# Minibinder against UbiT from Vogesella

## The starting design and how it sits

The target is UbiT, the ubiquinone anaerobic biosynthesis accessory factor from Vogesella, possibly one domain of it. The structures and the outcomes here are all computed, read from modelled complexes and not measured, so whether any design really binds is unknown.

Target sequence: MTAIDPRLGKLAARLLRACPDTAASQVLARALNLMGWRGLIPLADPMLQQRTFLIGVRDAGLALSLRHDGRAFRACAAVAAPDFFLHADLADHLALLRRQEDPDTLFFQRRIDIGGDTELGLWVKNVLDSVDWQAQLASLLPPGLRPAQGRG

Starting binder sequence: DDDDAERLRRRFRSAFNEDSIDYFHFLIISIIEFIDKHDDDDDDDDDDDDDIIDRLVDFLNRKADGIPNDDKRHQAKKMIAFFEAVARQ

Here is the predicted structure of the unmutated complex.
Amino acid sequence: MTAIDPRLGKLAARLLRACPDTAASQVLARALNLMGWRGLIPLADPMLQQRTFLIGVRDAGLALSLRHDGRAFRACAAVAAPDFFLHADLADHLALLRRQEDPDTLFFQRRIDIGGDTELGLWVKNVLDSVDWQAQLASLLPPGLRPAQGRG
Amino acid sequence: DDDDAERLRRRFRSAFNEDSIDYFHFLIISIIEFIDKHDDDDDDDDDDDDDIIDRLVDFLNRKADGIPNDDKRHQAKKMIAFFEAVARQ
């Protein structure tokens, strides 16, 4: 698996600028919930109850805000002091999801800004380490909008 | 021009509602999938943004063509066309 082409990353971020924060937040929540319902992340962890997350995609101008309601992630209005935050350009977010970079390295290189509650940060880091996001991308499509497999 | 591009982006944002969230979801995940798959094939430094957008739109439409439900496939393709118009501004 090769690194994300920087030109593609920047172009995709420019294109995603058109998306409203509320749509992008709902998509992120839906994707995380799909992962949890498939048993790929510990969605039912009691530590998540009422916790807030802010995921910033700097080059896309997106601020994705989530709250866990005790059962699932929900998009929510951004709060001033989220329990966890991660701010980065799109390409760096994808590099973390592909496990091509680790958060400490990117933080020391000043490519990401990550923080908030330490225990929640560890939960997030464990999820990033344990999930093969590249293998899961097709399964993160909405039910009913997944391409049919060809016969044969 | 800039006024037309901003008007088009505003229209795209205003298209978001409970009925369209599935298609925004499809679009966003599919864009990420495109980026993920095309890092292996992209060794041509001569490509400009329009060439990359052509390949992206082609990828999106081929993916949507596989959607079994006719109405959902049609709506996905409409969202892709809307996105393409925005992207080329």

The binder is an 89-residue helical minibinder. Its helix 2 carries most of the contact. Ile28, Ile29, Ile32 and Ile35 form a greasy stripe over target residues such as Val27, Leu140, Leu137 and Ile4, while His25 hydrogen-bonds to target Arg30 and Asp36 forms a salt bridge with target Arg98. Helix 1 lies by the target's Arg17 to Pro20, and helices 3 and 4 cover target Leu8, Leu11 and Leu15.

Each candidate is compared with the reference, the best design so far. Its edits are carried forward only if it is predicted to beat that reference.

## Helix 2 over the Cys19 to Val27 groove

The first candidate combines D22E, D39E and I52F. Predicted binding is unchanged. Asp22 gives up its salt bridge with target Arg30, and Glu22 rests on target Pro142 and Leu145 instead. Glu39 keeps none of Asp39's contacts with target Thr2, Ile4 and Arg98. On helix 3, Phe52 still covers target Leu8 and Leu11 and now reaches Ala12 and Leu15. The larger aromatic surface may offset the lost charge pairs. The reference stays as it was.

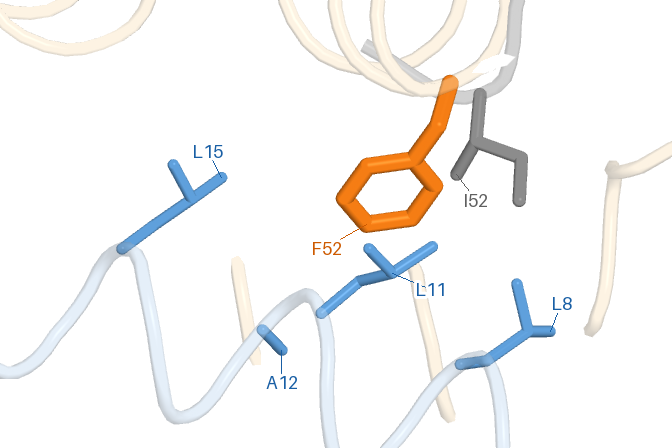
I52F in close-up, with the old side chain gray, the new one orange, and target Leu8, Leu11, Ala12 and Leu15 blue. The close-ups each come from a single predicted structure, whose polar contacts are dashed; the text counts only contacts that most of the models share.

The next candidate carries D3E and I28V, and it scores above the reference. Residue 3 touches nothing on the target before or after. Ile28 packs on target Cys19 and Val27, whereas the shorter Val28 keeps only Val27. Nearby, the binder's Arg9 gains a hydrogen bond to the backbone of target Arg17 and packs on Cys19, perhaps because the smaller side chain leaves room. Neither edit is tested alone. Both now belong to the reference.

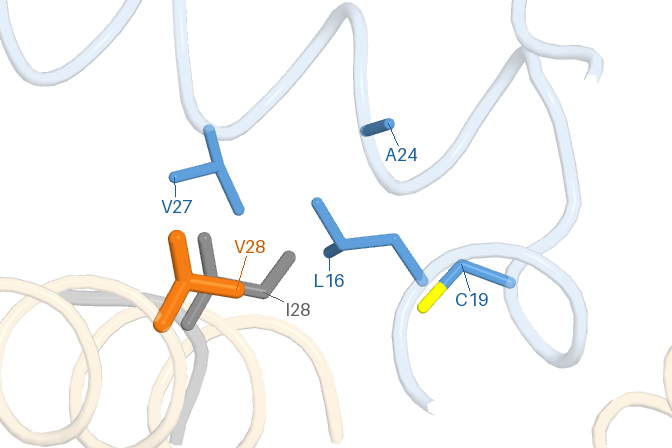
I28V in close-up, with target Leu16, Cys19, Ala24 and Val27.

I29V and D44A come next, and together their predicted effect is negative. Ile29 sits on target Leu137, Leu140 and Leu141; Val29 lets go of Leu137. Asp44, in the loop after helix 2, has only a slight contact with target Arg7, and Ala44 has none. A smaller greasy side chain and one less negative charge near an arginine could both cost something, but the pair can't be separated. Both edits are dropped.

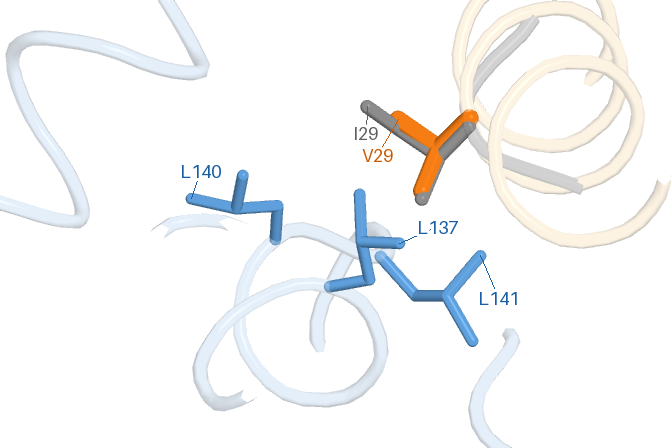
I29V in close-up, with target Leu137, Leu140 and Leu141.

Another candidate pairs F24Y with P68L. Predicted binding is greatly reduced. Phe24 lies in a greasy groove against target Cys19, Ala23 and Val27, and Tyr24 keeps all three and adds Ala24. Leu68 holds on to target Ala148. The edited positions therefore lose little contact, though binder Leu8, Phe12 and Phe83 each lose one nearby. A likely cost is the polar hydroxyl that tyrosine brings to a greasy site, but P68L may share the blame.

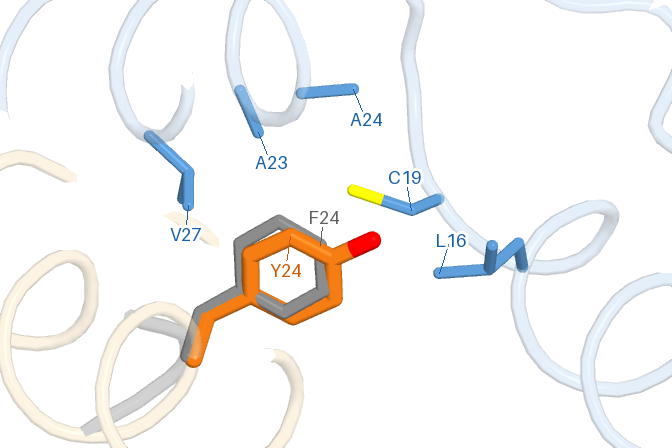
F24Y in close-up, with target Leu16, Cys19, Ala23, Ala24 and Val27.

## Asp36, Asp39 and the helix ends

With D36F and G66E, predicted binding is unchanged. Asp36 has a salt bridge with target Arg98 and a hydrogen bond to target Gln134. Phe36 swaps these for packing on Leu94, Arg98, Gln134 and Leu137, plus a backbone hydrogen bond to Arg98. At the end of helix 3, Glu66 loses Gly66's backbone pairing with target Ala148 and packs on Pro147. Greasy contact may stand in for charge at position 36, since the site offers both. The reference keeps Asp36 and Gly66.

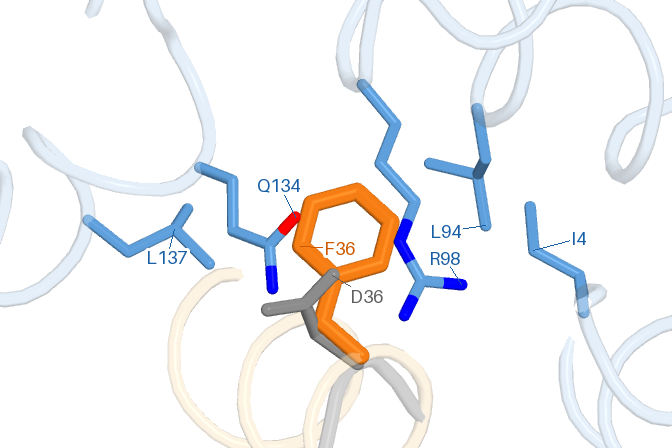
D36F in close-up, with target Ile4, Leu94, Arg98, Gln134 and Leu137.

E18Q and D45P make up the following candidate, which scores below the reference. Neither original residue has a steady target contact. Gln18 comes only lightly against target Gln26, and Pro45 only lightly against target Arg7. Meanwhile binder Leu8 leaves target Ala18, and Arg9 stops packing on Cys19 and Pro20. Each edit also removes a negative charge, which may matter beside a target surface rich in arginine.

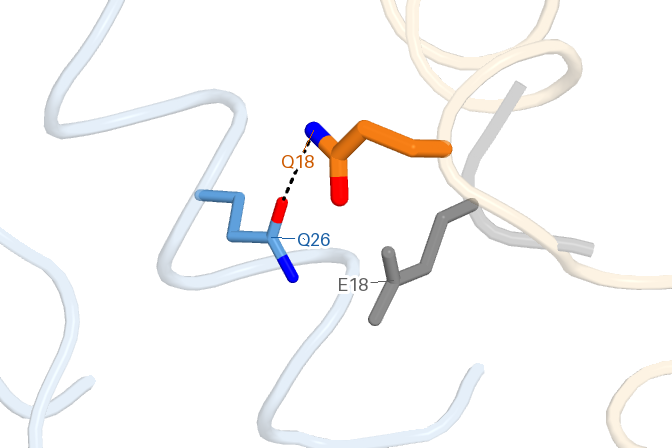
E18Q in close-up, with target Gln26.

E18Q returns, this time with G66E, and the pair is predicted to be harmful. Gln18 now makes a hydrogen bond to target Gln26, while Glu66 again trades the backbone pairing with Ala148 for packing on Pro147. The contacts don't explain the drop. G66E was harmless beside D36F, so suspicion leans towards E18Q, but no candidate isolates it.

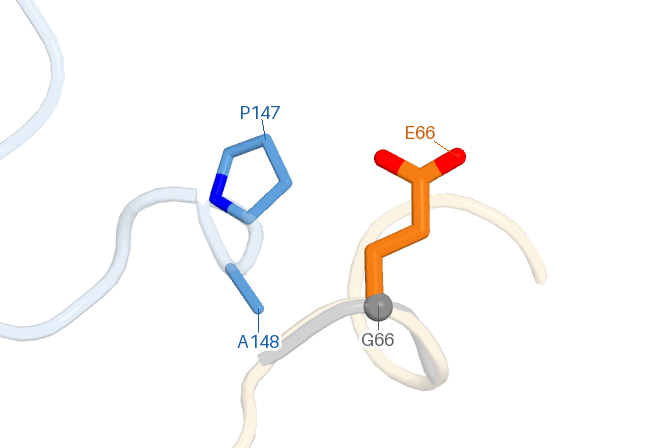
G66E in close-up, with target Pro147 and Ala148.

In the candidate with L8V, D39V and F83M, predicted binding is reduced. Val8 no longer reaches target Ala18. Val39 gives up Asp39's hydrogen bond to target Thr2 but packs on Thr2, Ala3, Ile4 and Arg98. Met83 stays on target Leu15 and leaves Cys19. Arg9 also loses its hydrogen bond to the backbone of target Arg17. Smaller or less polar side chains may give up useful contact here, though three edits at once can't be ranked.

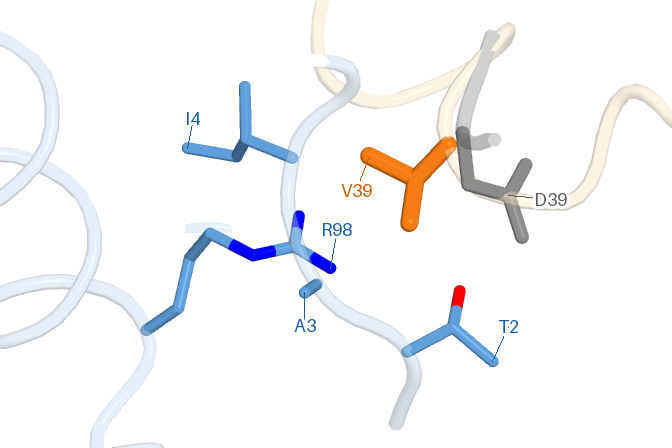
D39V in close-up, with target Thr2, Ala3, Ile4 and Arg98.

Position 39 changes again in a candidate with E33Q and D39A, and the pair is predicted to be harmless. Gln33 packs on target Leu137, which Glu33 only grazes. Ala39 has no polar side chain, yet its backbone makes a hydrogen bond to target Thr2. That bond may replace the one Asp39 makes through its side chain. The reference is unchanged.

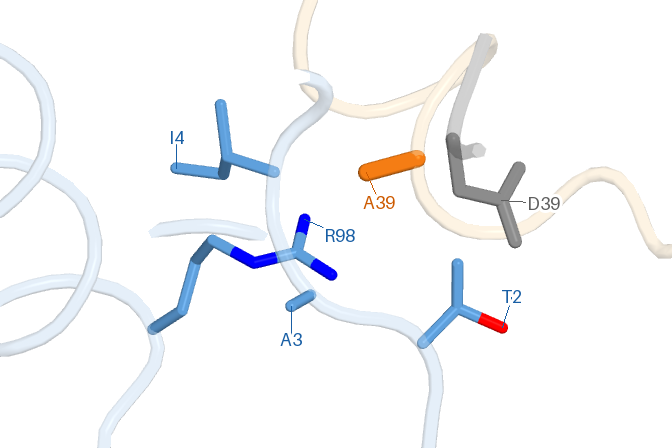
D39A in close-up, with target Thr2, Ala3, Ile4 and Arg98.

## The loop after helix 2, and Ile35

D41E and R62L together score below the reference. Asp41 has a slight contact with target Asp5 and Arg7 that Glu41 lacks, and residue 62 on helix 3 has no steady target contact either way. So little changes at the interface that the contacts give no good reason for the loss.

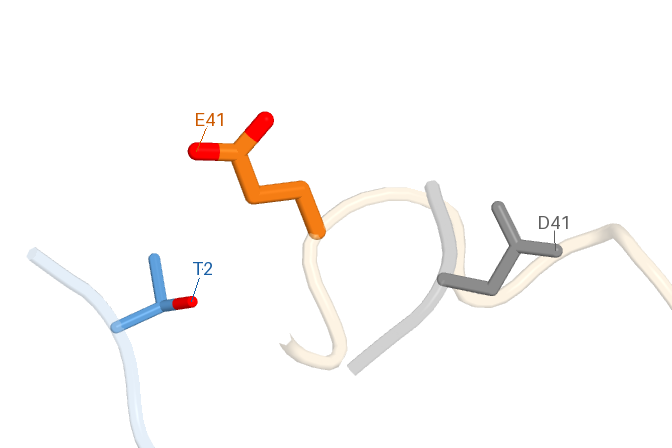
D41E in close-up, the old binder laid onto the new pose, with target Thr2.

A candidate with I35W, D40M and L56M also has a negative predicted effect, even though its contacts grow. Ile35 packs on target Ile4 and Leu94, and Trp35 adds Leu8, Gly9, Ala12, Leu90 and Ala91. Met40 packs on target Asp5, and Met56 sits more firmly on Leu11 and Leu15. Against that, Asp39 loses its hydrogen bond to target Thr2. The bulk of tryptophan may strain the fit, but the other edits could equally be at fault.

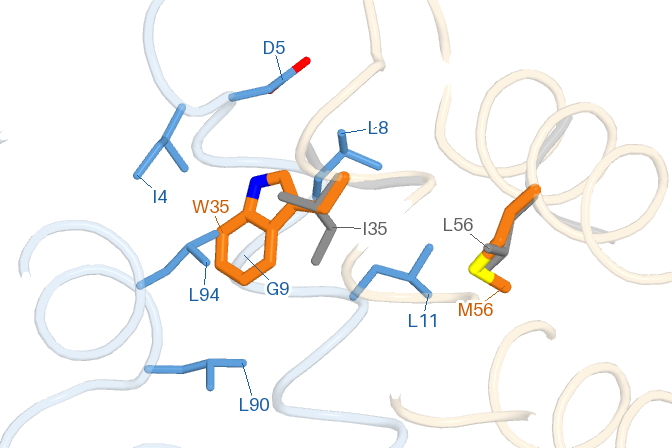
I35W and L56M in close-up, with target residues including Ile4, Leu8, Leu11, Leu90 and Leu94.

## Helix 1, helix 4 and the Arg30 edge

L8D and Y23M leave predicted binding unchanged. Asp8 still packs on target Ala18, as Leu8 does, and Met23 still packs on target Leu145, as Tyr23 does. Elsewhere binder Asp2 gains a salt bridge with target Arg17, and Phe12 loses Ala23. Position 8 may tolerate a charged residue because target Arg17 is close by. Neither edit is kept.

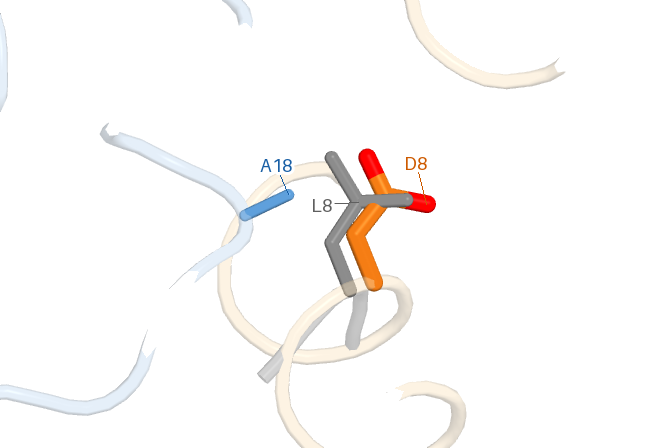
L8D in close-up, with target Ala18.

I53L and F83W follow, and predicted binding falls far below the reference. On helix 3, Ile53 packs on target Leu11, while Leu53 makes only slight contact with Leu11 and Leu15. On helix 4, Phe83 covers target Leu15 and Cys19, and Trp83 keeps only Leu15. Arg9's hydrogen bond to the backbone of target Arg17 goes too. Tryptophan may simply be too large for its place, though I53L comes with it.

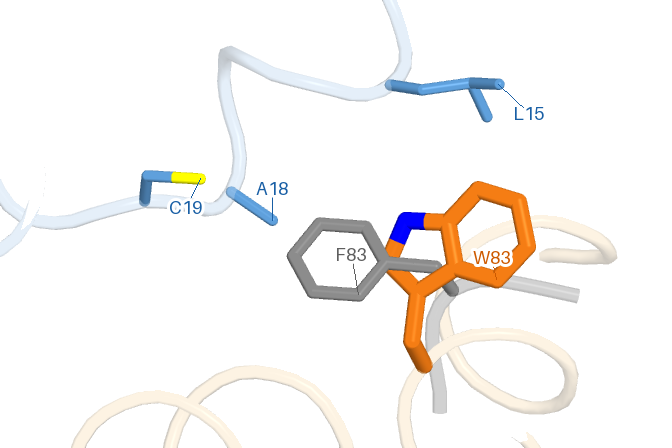
F83W in close-up, with target Leu15, Ala18 and Cys19.

The next candidate joins D22P, F24L and D47L, and its predicted effect is positive. Pro22 loses the salt bridge with target Arg30 but packs on that residue. Leu24 keeps Phe24's hold on target Cys19, Ala23 and Val27. Leu47 keeps the backbone hydrogen bond to target Arg7. New backbone hydrogen bonds run from binder Asp1 to target Arg17 and from Val86 to Arg14. Leucine suits the groove at position 24 plausibly because it is wholly greasy, but the gain belongs to the three edits together. All three join D3E and I28V in the reference.

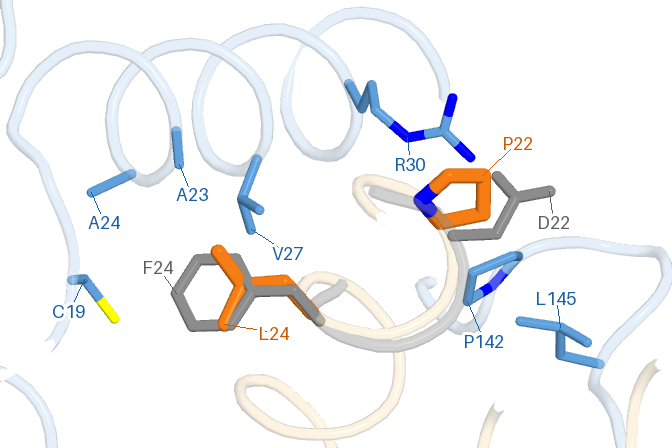
F24L and D22P in close-up, with target residues including Cys19, Ala23, Val27, Arg30 and Pro142.

## Back to the loop and the Arg98 site

I31T and L47F together are predicted to be harmless. Ile31 only grazes target Ala12 and Leu15, and Thr31 has no steady contact. Phe47 retains the backbone hydrogen bond to target Arg7 and also packs on it. That added contact may balance the loss of Val86's bond to Arg14. Leu47 stays in the reference.

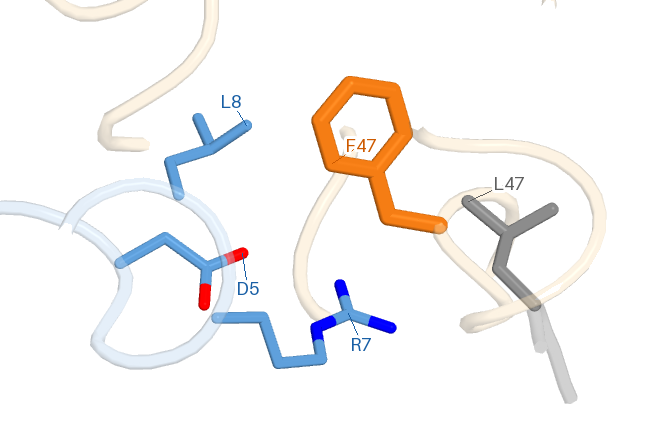
L47F in close-up, with target Asp5, Arg7 and Leu8.

A candidate with E33Q, D36F and H38M scores level with the reference. Gln33 stays on target Leu137. Phe36 again replaces the salt bridge with Arg98 and the hydrogen bond to Gln134 with packing, here on Ile4, Leu94, Arg98, Gln134 and Leu137. Met38 touches target Leu8 only lightly, much as His38 does. Gains in greasy contact probably offset the lost polar ones.

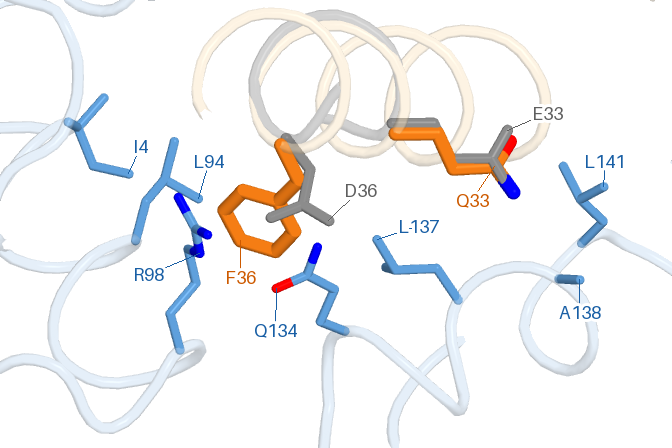
D36F and E33Q in close-up, with target residues including Ile4, Leu94, Arg98, Gln134 and Leu137.

D36F also appears with K72H, and predicted binding does not move. Phe36 makes the same exchange as before, and binder Ile35 gains target Leu94. On helix 4, His72 packs on target Leu145 just as Lys72 does. The trade at position 36 again looks even.

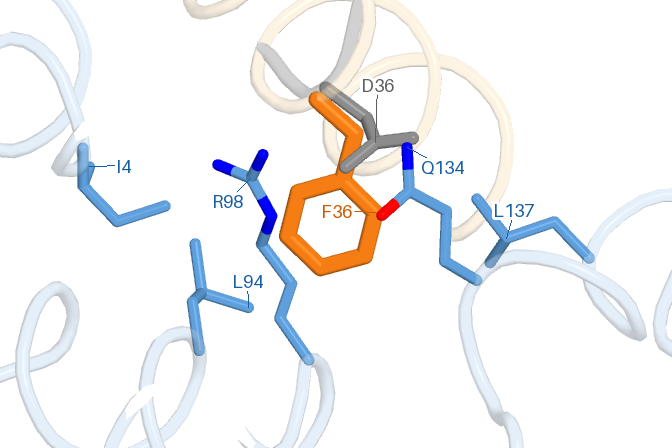
D36F in close-up, with target Ile4, Leu94, Arg98, Gln134 and Leu137.

E33Q and D36F as a pair are harmless too. Gln33 holds target Leu137 as Glu33 does, and Phe36 packs on the same five target residues as in the two previous candidates. With its charge pair gone and its greasy contact widened, the site seems to accept either kind of side chain.

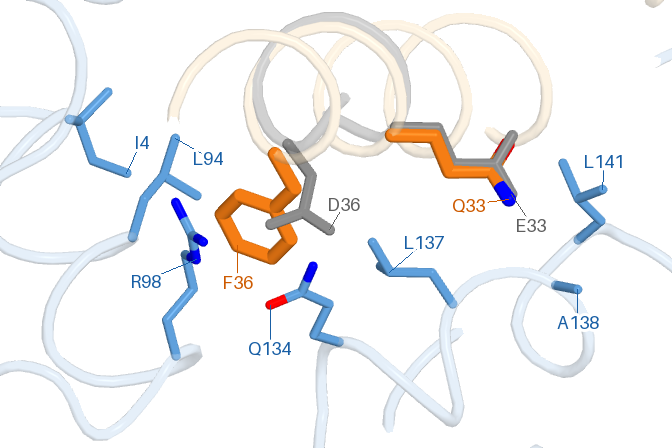
E33Q and D36F in close-up, with target residues including Ile4, Leu94, Arg98, Gln134 and Leu137.

## The best design

The reference now stands as the best design overall. It carries D3E, D22P, F24L, I28V and D47L, and its predicted binding is far above the starting design's.

Final binder sequence: DDEDAERLRRRFRSAFNEDSIPYLHFLVISIIEFIDKHDDDDDDDDLDDDDIIDRLVDFLNRKADGIPNDDKRHQAKKMIAFFEAVARQ

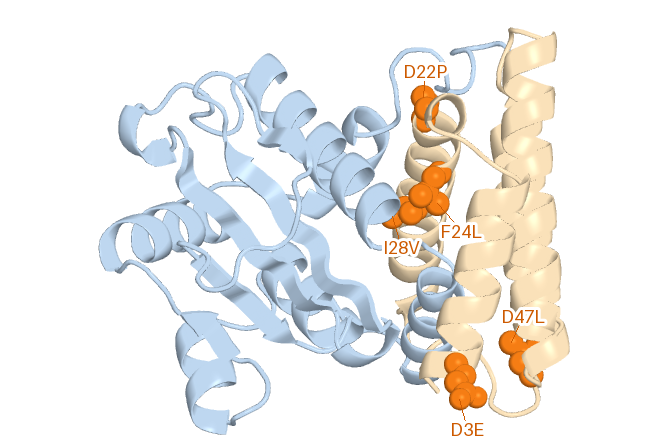
The whole final complex, target pale blue and binder pale orange, with the side chains that differ from the start as orange spheres.

## What this target wants from a binder

The predictions favor a greasy stripe along helix 2. Positions 24, 28, 29, 32 and 35 meet target Cys19, Ala23, Val27, Leu137, Leu140 and Ile4, and call for medium-sized aliphatic side chains. Leu24 and Val28 sit in improved designs; Val29 and Trp35 sit in weaker ones, always with other edits. A tyrosine at 24 is best avoided, with some doubt because P68L came with it.

Phenylalanine is the safest choice at position 83, over target Leu15 and Cys19, since both Met83 and Trp83 appear in candidates that lose. Ile53 is worth keeping on similar, equally shared evidence.

Polar anchors frame the stripe. Arg9 bonds to the backbone of target Arg17 and its neighbors, and His25 bonds to Arg30; neither was edited, so their worth is inferred from contacts alone. Position 36 accepts Asp, for Arg98 and Gln134, or Phe, for the greasy residues around them. Position 39 tolerates Glu or Ala, while Val39 appears only in a weaker group.

The target's many arginines suggest keeping acidic residues nearby. Changes at Glu18, Asp40, Asp41, Asp44 and Asp45 all fall in weaker candidates, though never alone, and D41E keeps the charge. The rule has limits: D22P and D47L are part of an improved design. Finally, more contact is no guarantee, as the Trp35 candidate shows.